# Side-chain swaps in a minibinder against a Pseudoalteromonas DUF3240 protein

The target is a DUF3240 domain-containing protein from Pseudoalteromonas: MYKPRHQTKTRNPKADKVTVSPFIGEVLAELQRAPHKVKIIQDNCDHYKTQIHLKRGFLTAIERIELVLIIDNDIGRITQQILANDYIGNRIRRYPLLFRGILDNTHT

The starting design is a 94-residue minibinder: SEERERRVEAYAEMLAEALEALVRGGDEEAVKAALEEVVERESLSVLKDVIYLGLKRVADKMGDEVDHRATATIARLFREILAKGEEKDRRAAQ

In silico complex, binder last:
């Protein structure tokens, strides 16, 4: 077995823990409570894409979250990808502006 | 399950190879063929997992420069797959 490290690591989901900011944790809880708020993320992405001075890293984060939203419409799976300790989730979580407005009006 | 995971990994390796070829200047035909093979034989849930894992594999190998082209091609082709499935369902309901 010439690459056992690659095979054994992928079978242990507990090994990929991610520490999230309190803000991201609250956003994910709100998305579970009110899944329709996922539309706010897409609206934010649409808004930011019209701006001409975005940093490259932010544009990349927009691309990655939009891919997730194209692929999945189930909040559980969307949340999993936002939390993923990989190039998709790690980039998305660096840009909390993607989630602007989700915690507004949580009274309802 | 372990069997499902093995199938996803095998398809993702096939997709990652197609994506690498695309990034190196090939066309998208291998990517489309890989996605269609999965669609033909597996559930949509498996296809989604294959896409995520295939993208992760090519990004691990080739870095950030592959991200845009691979991501954009996958997004477009996945939408085409969904559109074909919706048309097929509409026809079957008639």
């Amino acid at each position: 077995m010439y690459k056992p490290r690659h095979q054994t690591k992928t079978r242990n989901p507990k090994a990929d823990k991610v520490t999230v900011s309190p803000f991201i944790g609250e956003v994910l809880a709100e998305l579970q409570r009110a899944p329709h708020k996922v539309k706010i993320i897409q609206d934010n992405c649409d808004h930011y894409k019209t701006q001409i001075h975005l940093k490259r890293g932010f544009l990349t984060a927009i691309e990655r979250i939009e891919l997730v939203l194209i692929i999945d419409n189930d909040i559980g799976r969307i949340t999993q990808q936002i939390l993923a300790n990989d190039y998709i989730g790690n980039r998305i979580r660096r840009y909390p502006l993607l989630f602007r407005g989700i915690l507004d009006n949580t009274h309802t | 399950s372990e069997e499902r995971e093995r199938r996803v990994e095998a398809y993702a390796e096939m997709l990652a190879e197609a994506l690498e070829a695309l990034v190196r200047g090939g066309d998208e035909e291998a990517v489309k063929a890989a996605l269609e093979e999965v669609v033909e034989r597996e559930s949509l849930s498996v296809l989604k997992d294959v896409i995520y894992l295939g993208l992760k594999r090519v990004a691990d190998k080739m870095g950030d420069e592959v991200d845009h082209r691979a991501t954009a091609t996958i997004a477009r082709l996945f939408r085409e797959i969904l559109a074909k499935g919706e048309e097929k369902d509409r026809r079957a309901a008639q």

The site is mostly helical. Target residues L67, V68, I70 and I71 form a hydrophobic surface, with Y87 and I88 nearby. Around them lie the target's acidic E63, D72 and D86, its basic R64 and R77, and its polar Q81. The binder meets this surface mainly with helices 3 and 4.

Every structure and binding outcome here is a prediction, with no measurement behind it. Each variant is made from, and compared with, the baseline, meaning the best design so far.

## Y52W/K56Q

On binder helix 3, Y52 rests against target I71, D72 and Q81 and hydrogen-bonds to D72, while K56 touches target D86. Swapping them for tryptophan and glutamine is predicted to weaken binding. W52 keeps the hydrogen bond and reaches target L67, V68 and I88, but the binder shifts. Q56 now meets target T8, binder K48 loses its salt bridge to D72, and binder I51 leaves I71. The larger ring may force this movement, though neither swap is tested alone.

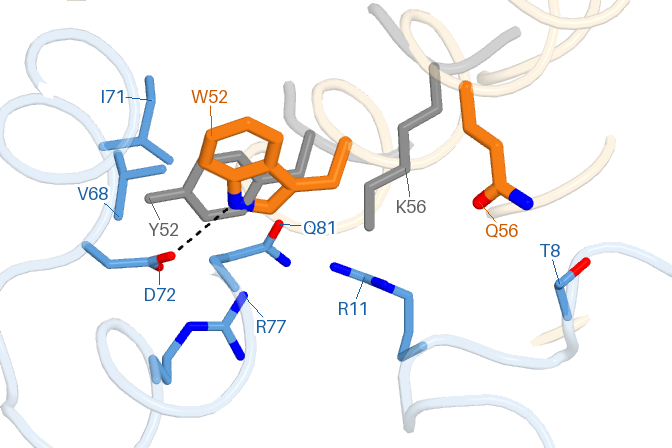
Y52W/K56Q near target T8, I71, D72 and Q81, with old side chains gray, new ones orange and target residues blue. Only one of the repeated predictions is pictured each time, with dashes for its possible hydrogen bonds; some don't hold up in repeat predictions, and the text doesn't count them.

## Y52T

Threonine replaces the binder tyrosine that covers target I71 and bonds to D72. Predicted affinity falls sharply, and no reliable binding arrangement emerges. Threonine has a hydroxyl too, but it is probably too short to reach D72 or fill the space left by the ring.

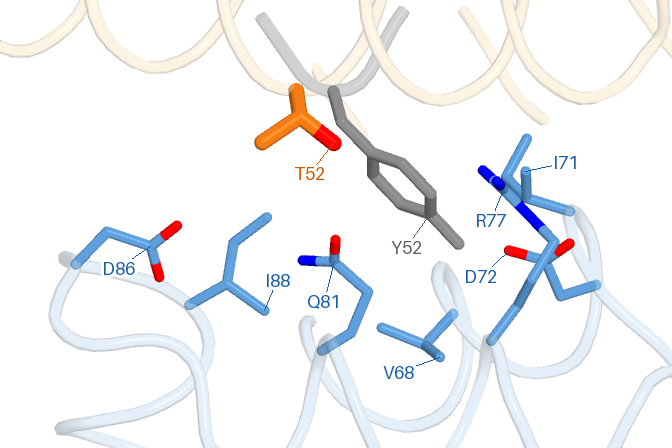
Y52T laid onto the earlier pose, with target I71, D72 and Q81.

## Y52F

This swap removes only the hydroxyl through which binder Y52 bonds to target D72. The variant is inferior by the score. F52 still lies against target V68, I71, Q81 and I88, but the D72 contact is gone. The ring seems sufficient to seat the binder, with the hydroxyl adding a useful polar interaction.

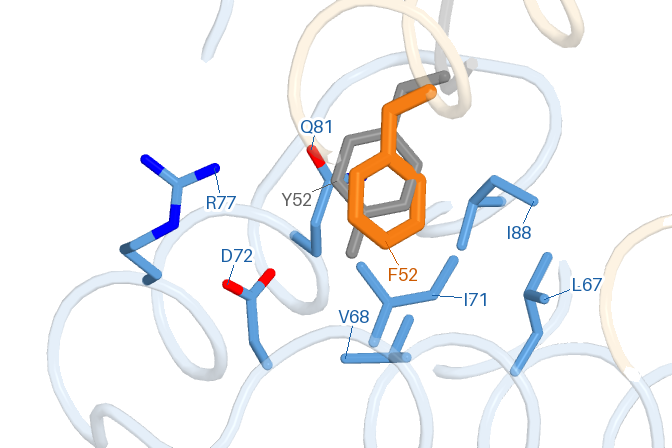
Y52F among target V68, I71, D72, Q81 and I88.

## R79H

On binder helix 4, R79 leans on target I70. With histidine here, the design is predicted to bind more weakly. H79 only grazes I70, which suggests that arginine's long chain supplies nonpolar contact at a distance histidine cannot easily span.

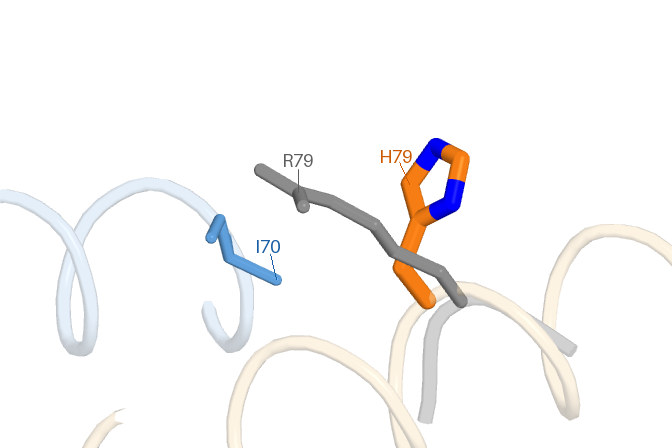
R79H beside target I70.

## Y52K

Lysine puts a positive charge where binder Y52 touches target I71, Q81 and the acidic D72. The swap is predicted to be very harmful, and the binder's placement becomes uncertain. A salt bridge to D72 is chemically plausible, but a thin, flexible chain probably cannot replace a broad ring on this partly hydrophobic surface.

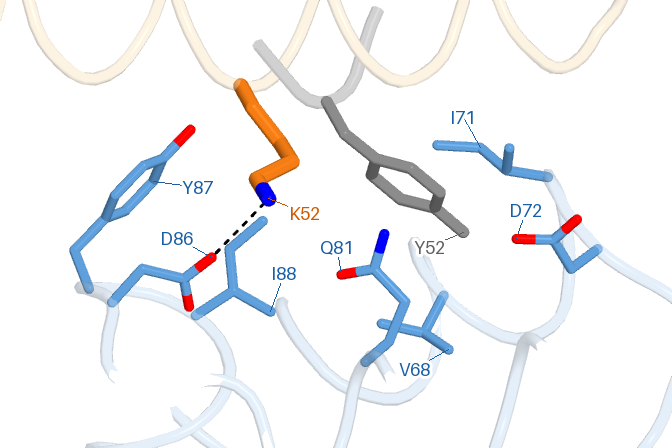
Y52K with target V68, I71, D72 and Q81.

## L55R/A75E

Binder L55, on helix 3, lightly brushes target L67 and Y87, and A75, on helix 4, does the same to target L67 and I70. When they become arginine and glutamate, predicted affinity falls steeply. There is no dependable model of the complex. Burying charge against hydrophobic side chains is a likely cost, and either swap could be responsible.

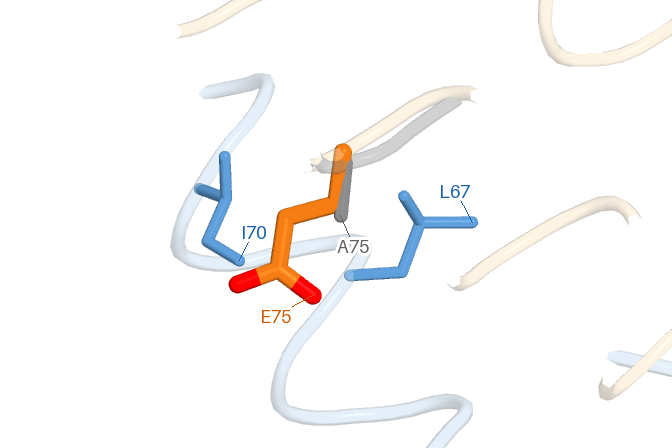
A75E laid onto the earlier pose, beside target L67 and I70.

## Y52L

Leucine offers a branched hydrocarbon in place of the binder ring that contacts target I71, D72 and Q81. This variant is far inferior by the score and has no well-defined pose. Hydrophobicity alone appears insufficient, since leucine lacks both the flat face and the hydroxyl of tyrosine.

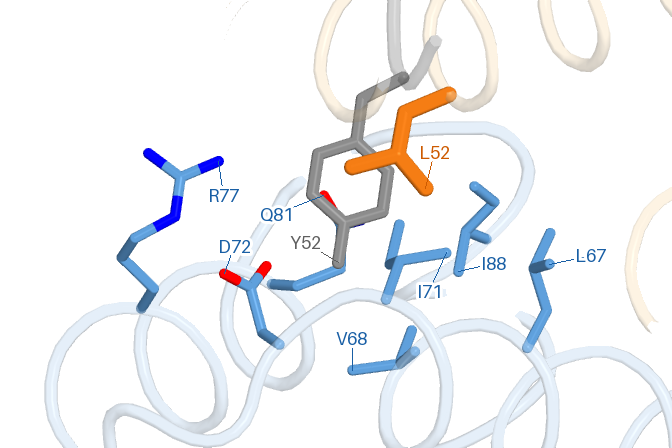
Y52L amid target V68, I71, D72 and Q81.

## K48R/K56R

Two lysines on binder helix 3 become arginines. K48 lies against target I71, hydrogen-bonds to its backbone and forms a salt bridge with D72, while K56 touches target D86. The pair is predicted to strengthen binding and becomes the baseline. The arginines make the same contacts as the lysines, so contacts alone do not explain the gain. Their broader charged groups may suit the target aspartates, but neither swap can be credited separately.

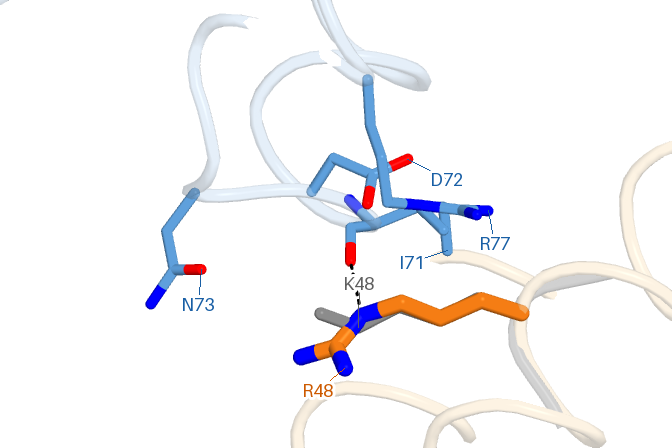
K48R with target I71, D72, N73 and R77.

## Y52M/R56D

In the baseline, binder Y52 contacts target I71, D72, Q81 and I88, and binder R56 touches target D86. Methionine and aspartate in their places are predicted to weaken binding greatly. No trustworthy pose results. Loss of the ring may be enough to account for this, and D56 could also repel D86.

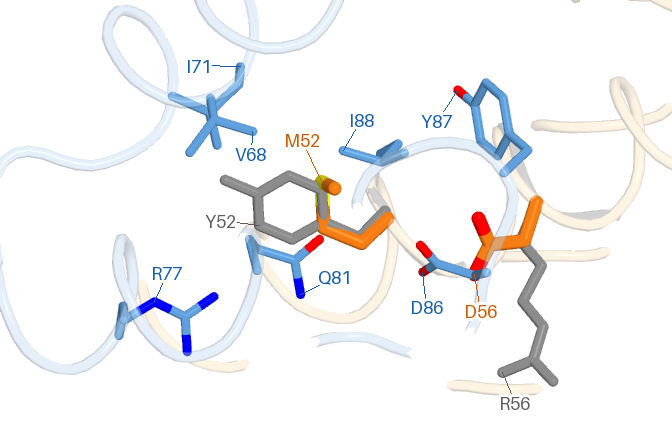
Y52M/R56D laid onto the earlier pose, with target I71, Q81, D86 and I88.

## Y52L with R48 and R56

Leucine again replaces binder Y52 against target I71, D72, Q81 and I88, now with both arginines present. Predicted affinity falls a long way. This time a pose is available: L52 retains only I71, and binder I51 loses its own contact with that residue. The arginines apparently cannot compensate for the missing tyrosine.

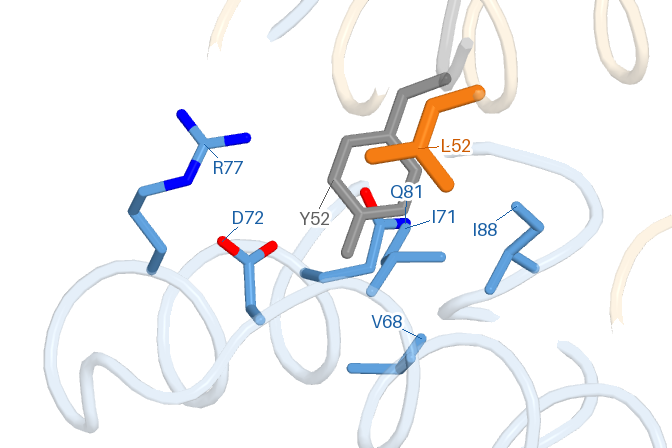
Y52L near target I71, D72, Q81 and I88.

## F78V

Binder F78, on helix 4, covers target I70 and I71. Shrinking it to valine is predicted to be very harmful. The complex cannot be modelled with confidence, but the short side chain probably leaves a gap over the isoleucines. Valine is also a relatively poor helix former.

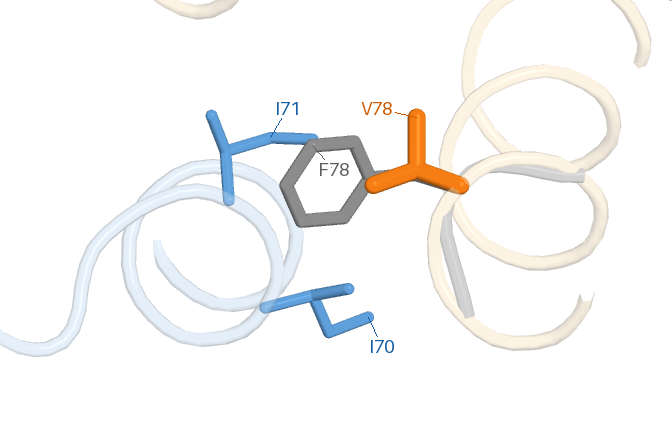
F78V laid onto the earlier pose, beside target I70 and I71.

## H68N/T71F

On binder helix 4, H68 hydrogen-bonds to target E63 and T71 touches target L67. The variant carrying asparagine and phenylalanine is predicted to bind much more weakly. N68 bonds to target T60 instead, and F71 reaches target R64, L67 and I88. The binder moves, and its L55 loses target Y87. The bulky ring may wedge the helices out of place, although loss of the E63 bond could matter as well.

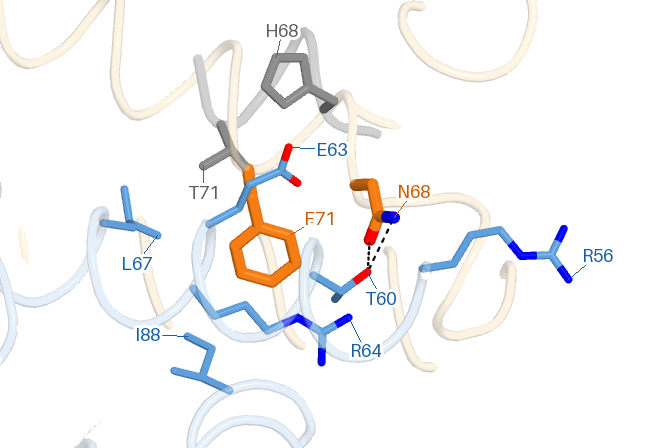
H68N/T71F with target T60, E63, R64, L67 and I88.

## Y52F/I74M

Binder Y52 loses the hydroxyl that bonds to target D72, and I74, a helix 4 residue that just reaches target L67 and I71, becomes methionine. The combination is far inferior by the score, with no reliable pose. Y52F alone is less damaging in the starting design, which hints that I74M adds a cost of its own.

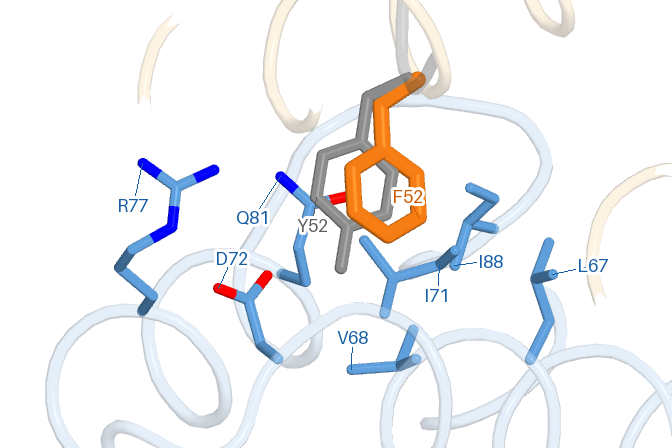
Y52F laid onto the earlier pose, with target L67, I71, D72 and Q81.

## D49Y/F78L

Binder D49, on helix 3, forms a salt bridge with target R77, while F78 sits on target I70 and I71. Tyrosine and leucine at these positions are predicted to weaken binding severely. The binding geometry is left unresolved. One swap removes a complementary charge and the other trims a hydrophobic side chain, so both may contribute.

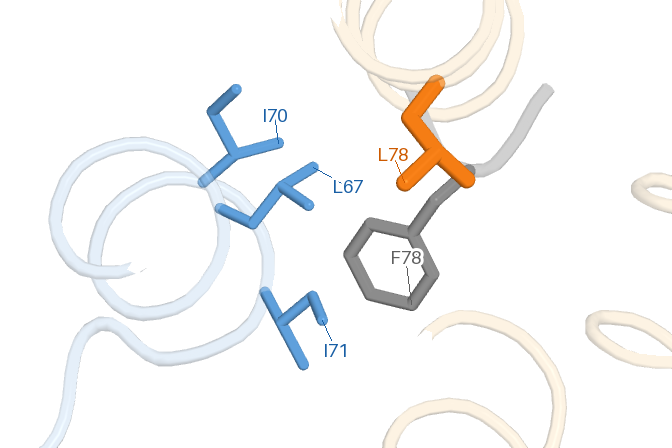
F78L near target L67, I70 and I71.

## L55Y

In the baseline, binder L55 rests against target Y87. With tyrosine here, predicted affinity falls sharply, and no convincing complex is found. Aromatic rings can pack well together, but this position may have too little room for a rigid ring, or no partner for its hydroxyl.

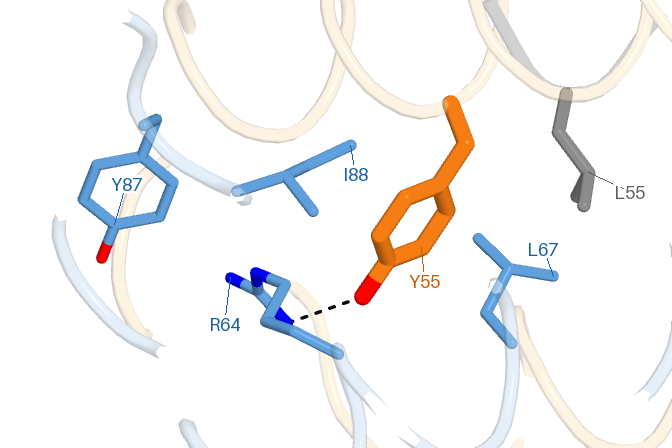
L55Y among target R64, L67, Y87 and I88.

## D49L/F78M

Leucine replaces binder D49, the partner of target R77, and methionine replaces F78 over target I70 and I71. The variant is predicted to bind far more weakly, and its pose is uncertain. Flexible methionine may be a poor substitute for the ring, but its effect cannot be separated from loss of the charge.

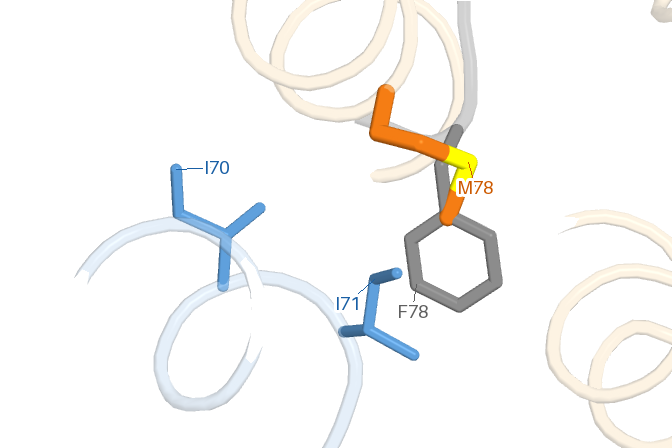
F78M beside target I70 and I71.

## I74M

Binder I74, in marginal contact with target L67 and I71, now changes to methionine alone. The swap is predicted to be very harmful. M74 settles against L67, but binder R48 loses its salt bridge to target D72 and binder L55 leaves target Y87. The longer side chain seems to gain local contact at the expense of the wider fit.

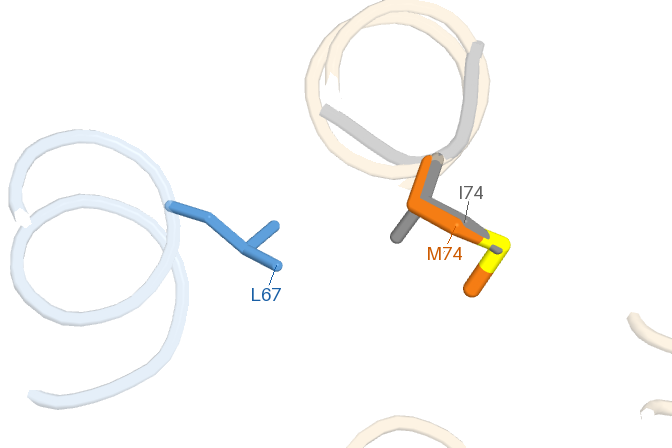
I74M beside target L67, with the old binder laid onto the new pose.

## D49L

This variant removes the charge that pairs binder D49 with target R77, leaving binder F78 intact. Predicted affinity falls steeply. L49 finds no lasting partner, and although binder I74 gains contact with target L67, the bridge from binder R48 to target D72 is lost. D49 may therefore help align this whole charged edge. Its loss could by itself account for the outcome of D49L/F78M.

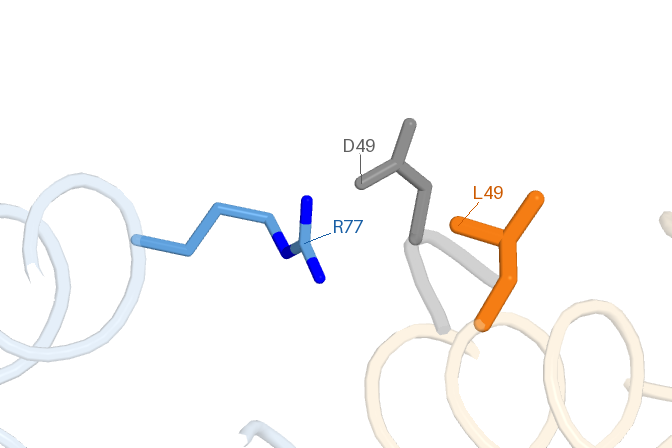
D49L near target R77.

## A59L

Binder A59, toward the end of helix 3, touches target Y87 with its small side chain. Leucine here is predicted to strengthen binding greatly, and the swap is kept. L59 reaches target R64 and I88 as well as Y87, and the pose shifts. Binder R48 packs more closely with target D72 but loses its bond to the I71 backbone. Binder Y52 gains target V68 and R77 while giving up I88 and the D72 hydrogen bond. Leucine probably fills space that alanine leaves empty, and the new fit appears to outweigh the lost bonds.

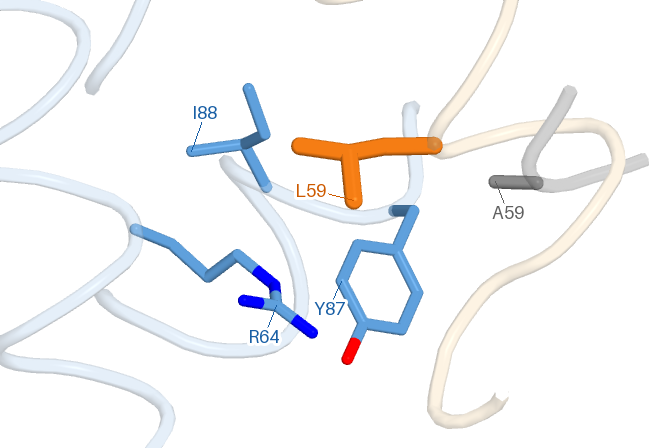
A59L with target R64, Y87 and I88.

## K48R/K56R/A59L and what the target wants

The best design carries K48R/K56R/A59L and is far superior to the start by the score: SEERERRVEAYAEMLAEALEALVRGGDEEAVKAALEEVVERESLSVLRDVIYLGLRRVLDKMGDEVDHRATATIARLFREILAKGEEKDRRAAQ

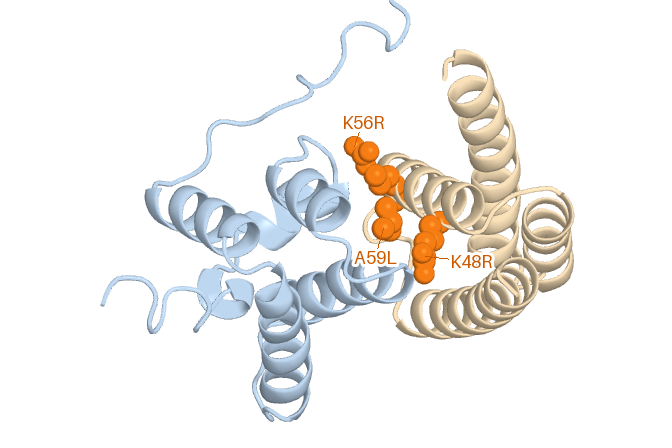
The final complex, with the target pale blue, the binder pale orange and the side chains changed by K48R/K56R/A59L as orange spheres.

In this confidently modelled complex, binder helix 3 carries much of the interface. Its I51, Y52, L55 and L59 together cover target L67, V68, I71, Y87 and I88. The predictions favor leucine over alanine at 59, and tyrosine over every alternative tried at 52. Other aromatic rings cost less there than nonaromatic side chains. The tyrosine ends up bonded to target Q81, so its polar partner can vary with the pose.

Around this core, the predictions favor complementary charges: binder R48 with target D72, D49 with target R77, and R56 with target D86. In the following loop, binder D64 pairs with target R91. On helix 4, H68 bonds to target E63 and T71 to target R64, while R79 and L82 lie against target I70. Keeping binder F78 is favored over valine, although it is not among the final pose's main contacts.

The predictions argue against removing the binder's ring at 52 or its acid at 49, shortening R79 to histidine, and placing tyrosine at 55 or methionine at 74. Charges at 55 and 75, and a large ring at 71, are also disfavored, though that evidence comes only from paired swaps. Added bulk appears to help where there is room for it and the flanking salt bridges survive.